Target, a bacterial antibiotic biosynthesis monooxygenase: MLVSAITTWEGTPAAIEQVIVGSRDAAPIHERLGARNPRLMRSFAGGDMDRVEYMIDFDSFEACGAFTDAMMADEWFQGMTAAVAAAYPDLKNCGTRFAYDAI

Starting minibinder, 88 residues: MKLFLEMLKYMSPKSQLYMLTQVLAGAGPVDGVDVVYNDDGSLTYYIDVNGEKYIITAKNGDKYSEEDVETAKEVIEKLKEKYANSDD

The site spans a helical face of the target, including Phe61, Thr68, Asp69 and Met72, and a neighbouring strand carrying Asn93, Thr96 and Phe98. The binder's first helix lies against target Phe61, the loop after it reaches Asp69, and its second helix meets both the helical face and the strand.

All structures and binding effects here are computed predictions, and none is an experimental measurement. Each design is compared with the parent sequence, meaning the best one so far, and substitutions are always in the binder.

## Positions 22 and 33

Is the variant with p.Gln22Ser and p.Val33Arg predicted to bind more tightly than the parent sequence?

No, predicted binding is weaker, and both substitutions are dropped. Binder Gln22, in the second helix, hydrogen-bonds to target Asn93 and Thr96, while Val33, in the binder's first strand, grazes Asn93. The variant cannot be placed reliably. Serine may be too short to replace glutamine, but the arginine could also be responsible.

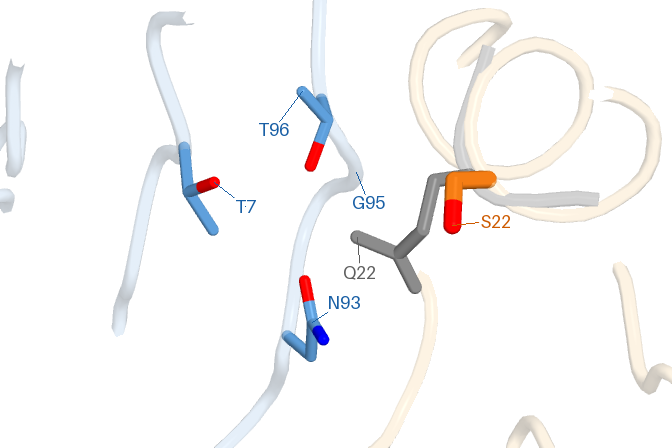
Binder p.Gln22Ser, with the old side chain gray and the new one orange, near target Thr7, Asn93, Gly95 and Thr96 in blue. Dashes in these pictures mark polar contacts in a single prediction; only those that persist from model to model count as bonds in the text.

## Positions 15 and 22

Will the target be bound less tightly after p.Ser15His and p.Gln22Thr?

Yes, less tightly in the prediction, so the parent sequence stays. Binder Ser15, early in the second helix, rests against target Thr68 and hydrogen-bonds to Asp69. No dependable arrangement emerges for the variant. Histidine may crowd that spot, or threonine may lack the reach of binder Gln22.

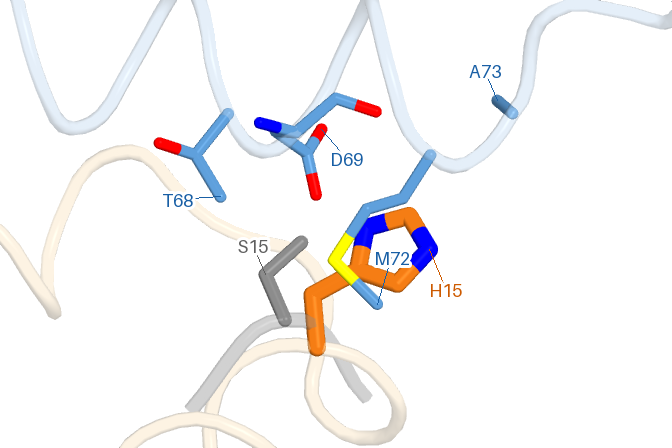
Binder p.Ser15His beside target Thr68, Asp69 and Met72.

## Positions 19 and 26

Are p.Met19Ile and p.Gly26Ala harmful or helpful to the complex?

Helpful, as modelled, and both are carried forward. In the second helix, binder Ile19 keeps methionine's contacts with target Thr68 and Phe98. Where binder Gly26 only skims the target strand, Ala26 lies against Gly95, Thr96 and Arg97 and forms a backbone hydrogen bond with Cys94. Binder Val35 and Tyr37 gain hydrogen bonds to target Thr81 and Met72 respectively, though binder Phe4 leaves Phe98. Alanine plausibly steadies the helix and fills a shallow gap, but neither substitution can be credited alone.

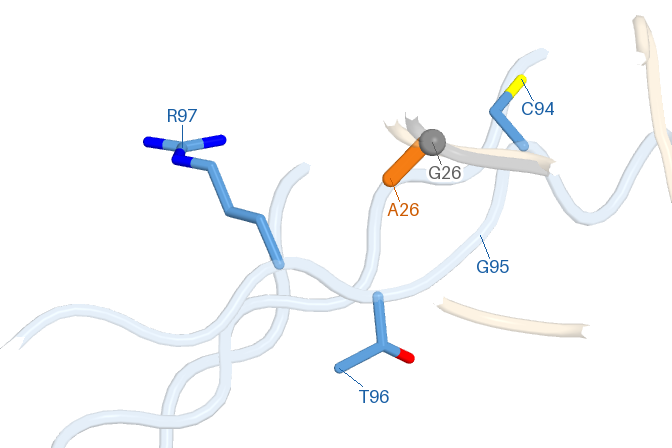
Binder p.Gly26Ala with target Cys94, Gly95, Thr96 and Arg97.

## Position 23

Is there any binding benefit from p.Val23Tyr?

None. It is a predicted liability and is discarded. Binder Val23, in the second helix, sits against target Phe98, whereas tyrosine merely brushes Thr96. Binder Phe4 regains Phe98, but that does not compensate. The space seems better suited to a compact hydrophobic group than to a large ring.

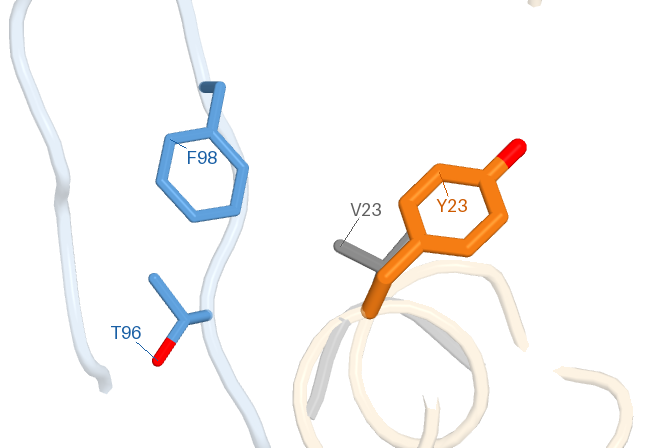
Binder p.Val23Tyr near target Thr96 and Phe98.

## Positions 59 and 61

Does the variant with p.Lys59Tyr and p.Gly61Ala bind more tightly in the prediction?

No, computed binding is weaker, and neither is kept. These loop positions have no lasting target contact before or after. Elsewhere, binder Val33 loses its backbone hydrogen bond with target Asn93, and binder Val35 loses its hold on target Thr81, which binder Tyr37 now touches. An indirect effect through loop shape is possible.

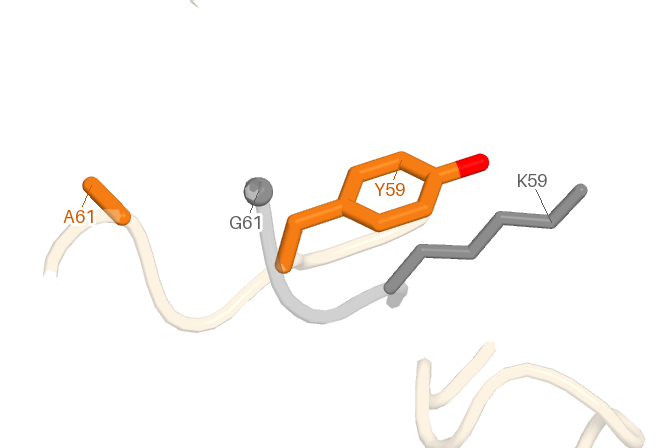
Binder p.Lys59Tyr and p.Gly61Ala, with the old binder laid onto the new pose and no target residue close enough to draw.

## Position 26

Will the target be held less tightly after p.Ala26Arg?

Yes, less tightly by prediction, so alanine stays. Arginine preserves the contacts with the target strand but brings a positive charge close to target Arg51 and Arg97, which suggests repulsion. Outlying contacts also disappear, including that of binder Lys53 with target Tyr88.

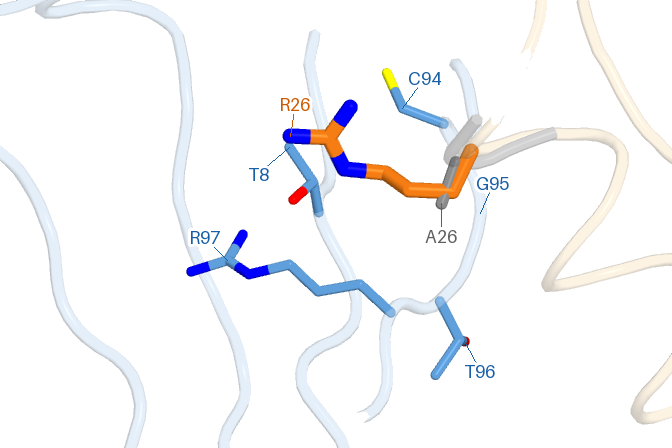
Binder p.Ala26Arg alongside target Cys94, Gly95, Thr96 and Arg97.

## Position 15

Is p.Ser15Leu harmful or helpful to the complex?

It is predicted to be very harmful and is rejected. Leucine has no hydroxyl to continue serine's hydrogen bond with target Asp69, and the variant finds no convincing position on the target. This single change suggests that the spot needs a small side chain, a hydrogen-bond donor, or both.

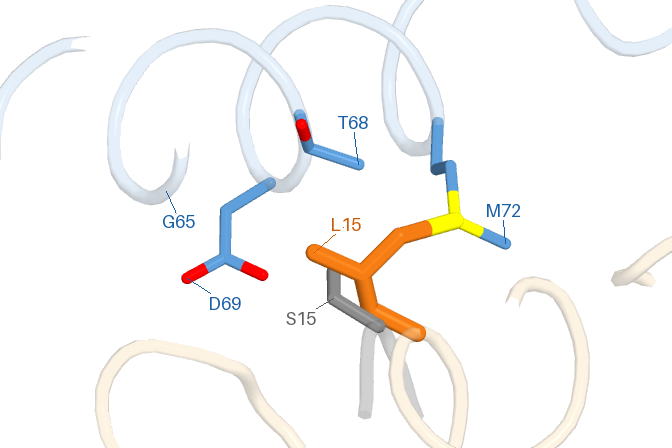
Binder p.Ser15Leu among target Gly65, Thr68, Asp69 and Met72.

## Position 25

Does p.Ala25Leu bring any binding benefit?

None; it weakens modelled binding and is left behind. Binder Ala25, in the second helix, lightly touches target Cys94 and Gly95. Leucine makes fuller contact with Gly95, but binder Ala26, Val33 and Val35 lose backbone hydrogen bonds to the target. The extra bulk may prop the chains apart.

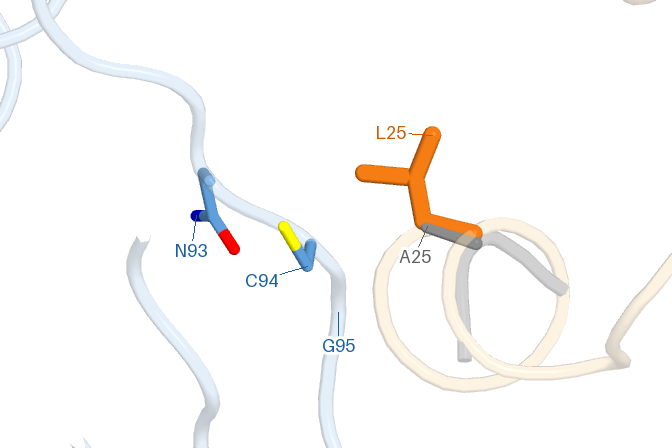
Binder p.Ala25Leu next to target Asn93, Cys94 and Gly95.

## Positions 30 and 71

With p.Val30Ile and p.Thr71Ala, is the binder expected to hold the target more tightly?

No, predicted binding is weaker, and the parent sequence stands. Neither loop position 30 nor position 71, in the third helix, touches the target consistently in either version. Binder Val33 and Val35 lose their hydrogen bonds to target Asn93 and Thr81, but the contacts do not reveal why.

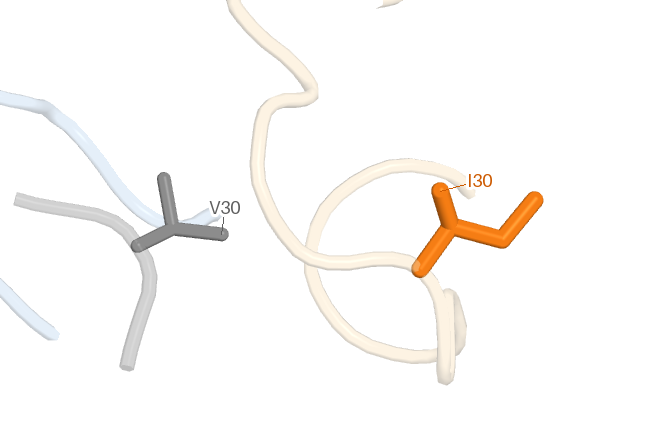
Binder p.Val30Ile, with the old binder overlaid on the new pose and no target residue within drawing range.

## Position 11

Will the target be bound less tightly after p.Met11His?

Yes, far less tightly as computed, so methionine is retained. Binder Met11, in the loop between the first two helices, lies on target Gly65 and Thr68. Histidine keeps these contacts, reaches Cys64 and hydrogen-bonds to Thr68, while binder Val33 loses its bond with target Asn93. Burying a rigid, polar ring in place of a flexible, nonpolar chain may cost more than the new bond returns.

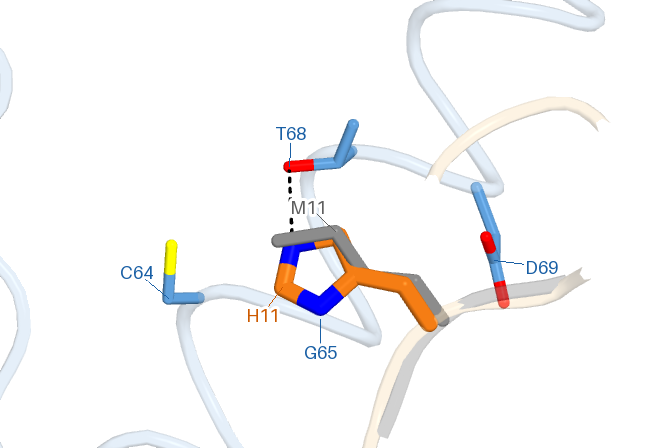
Binder p.Met11His with target Cys64, Gly65, Thr68 and Asp69.

## Position 88

Does p.Asp88Asn harm or help the complex?

It helps greatly in the prediction and joins the parent sequence. This terminal binder residue has no stable target contact in either form. The binder shifts, bringing its Tyr37 against target Lys92, while its Val33 and Val35 give up their bonds to Asn93 and Thr81, which therefore appear dispensable. Removing a negative charge might ease repulsion from an acidic target, but the contacts do not explain so large a gain.

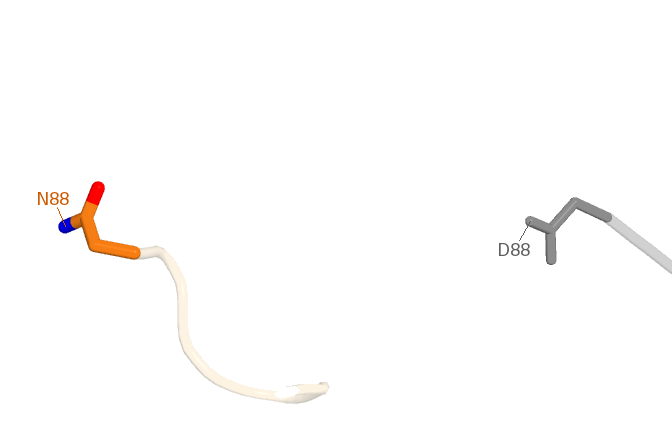
Binder p.Asp88Asn, with the old binder superposed on the new pose and no target residue near enough to show.

## Position 3

Is any binding benefit expected from p.Leu3Trp?

No benefit and no harm to speak of are predicted, so leucine stays. Binder Leu3, in the first helix, contacts target Phe61 and Tyr100. Tryptophan keeps both and also reaches target Met1. This aromatic patch seems to accept a larger hydrophobic group without rewarding it.

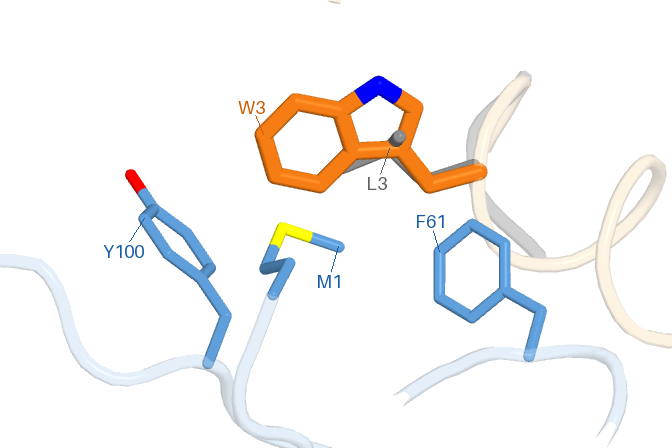
Binder p.Leu3Trp near target Met1, Phe61 and Tyr100.

## Position 10

Is the p.Tyr10Met variant predicted to bind more tightly than the parent sequence?

No, modelled binding is much weaker, and tyrosine remains. Both side chains reach from the first helix to target Phe61 and Glu62, but with methionine the binder shifts and its Tyr37 leaves target Lys92. A flat aromatic ring may set the binder's orientation in a way that a flexible chain cannot.

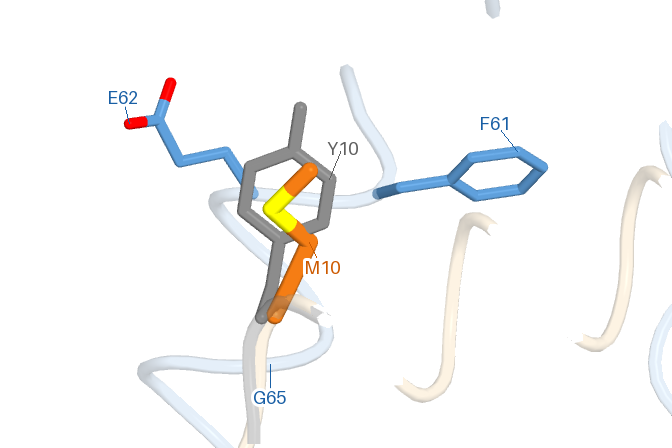
Binder p.Tyr10Met beside target Phe61, Glu62 and Gly65.

## Positions 15 and 64

Will p.Ser15Lys with p.Tyr64Val leave the target less tightly bound?

Yes, much less tightly by prediction, and both are dropped. Binder Ser15 meets target Thr68 and Asp69, while binder Tyr64, in a loop, just reaches Met72. The variant's placement is uncertain. Lysine could in principle pair with Asp69, but is probably too long for this spot; the valine's share is unknown.

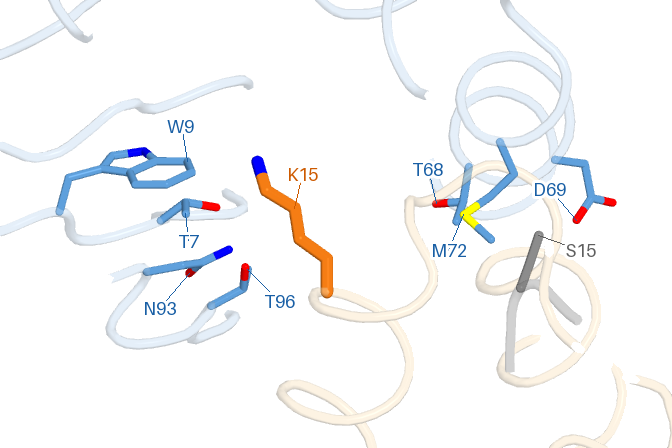
Binder p.Ser15Lys, with the variant laid onto the earlier pose, near target Trp9, Thr68, Asp69 and Met72.

## Position 61

Is p.Gly61Ala on its own harmful or helpful to the complex?

Very harmful, as modelled, so glycine is kept. In the current parent sequence, the backbone of binder Gly61 hydrogen-bonds to target Thr81. Alanine loses that bond, and the binder moves, its Tyr37 trading target Lys92 for Gln78. Glycine may permit a loop shape that alanine resists, which would also fit the earlier paired design, whose parent lacks this bond.

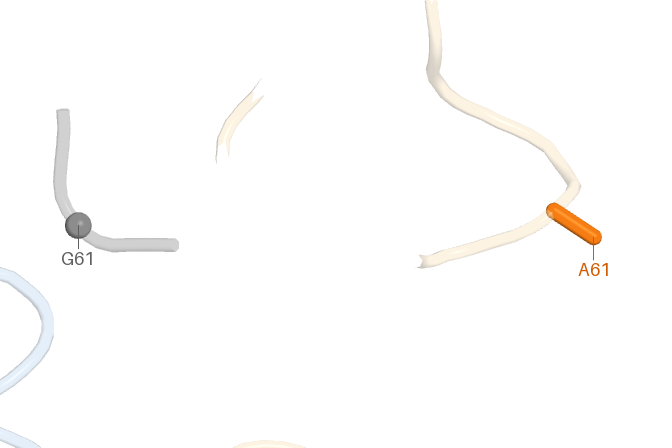
Binder p.Gly61Ala, with the old binder laid onto the new pose and no target residue close enough to appear.

## Positions 11 and 15

Is there any binding benefit from p.Met11Val with p.Ser15Phe?

None. The pair is a severe predicted liability and is not adopted. Binder Met11 and Ser15 together cover target Gly65, Thr68 and Asp69, and the variant yields no trustworthy complex. Valine has less reach, and phenylalanine puts a bulky ring in place of a hydroxyl, so either could disturb the fit.

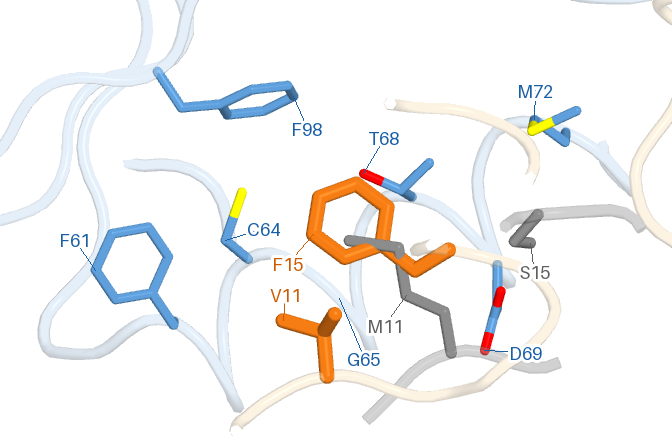
Binder p.Met11Val and p.Ser15Phe with target Gly65, Thr68, Asp69, Met72 and Phe98.

## Positions 12 and 15

Will the target be bound less tightly after p.Ser12Lys and p.Ser15Arg?

Yes, far less tightly in the prediction, leaving the parent sequence unchanged. Binder Ser12, in the loop before the second helix, hydrogen-bonds to target Asp69 through both backbone and side chain, and binder Ser15 shares that partner. Where the variant would sit is unresolved. Opposite charge apparently cannot replace the close geometry of short hydrogen-bond donors, though the two substitutions are not separated here.

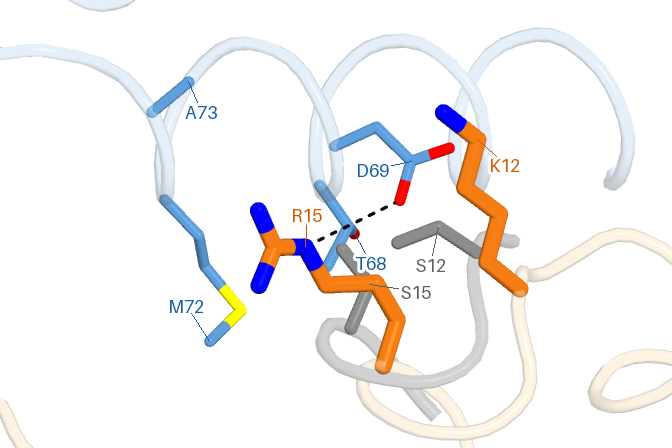
Binder p.Ser12Lys and p.Ser15Arg around target Thr68, Asp69, Met72 and Ala73.

## What does this target want from a binder?

The best design overall carries p.Met19Ile, p.Gly26Ala and p.Asp88Asn, and is predicted to bind far better than the start: MKLFLEMLKYMSPKSQLYILTQVLAAAGPVDGVDVVYNDDGSLTYYIDVNGEKYIITAKNGDKYSEEDVETAKEVIEKLKEKYANSDN

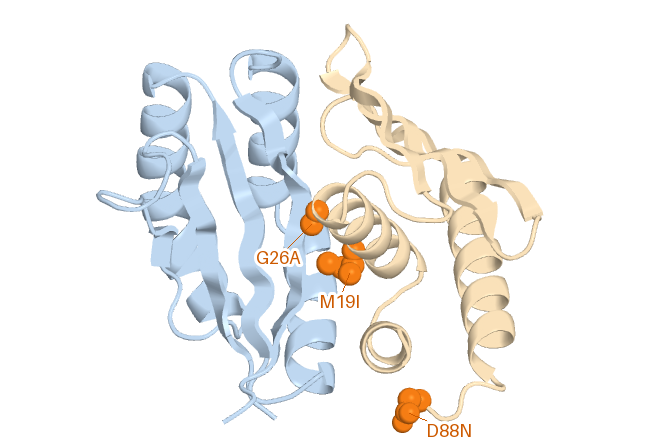
The whole final complex, with the target pale blue, the binder pale orange and side chains that differ from the start as orange spheres.

On the target's helical face, the predictions favor small hydrogen-bond donors at binder positions 12 and 15, facing target Asp69. Every design with a larger residue at 15 fares worse. Around these serines they favor hydrophobic packing: binder Tyr10 on target Phe61, binder Met11 on Gly65 and Thr68, and binder Ile19 and Val23 on Phe98. Binder position 3 accepts leucine or tryptophan.

Along the target strand, they favor small residues at binder positions 25 and 26, where Ala26 bonds to the backbone of target Cys94. Binder Gln22, bonded to target Asn93 and Thr96, also looks worth keeping, though it is only tested in pairs. Farther out in the binder, they favor glycine at 61 and asparagine over aspartate at 88, the latter for unclear reasons.

The changes they disfavor in the binder are added bulk at 15, 23 or 25, arginine at 26 near the target's own arginines, histidine at 11, and methionine in place of the aromatic ring at 10.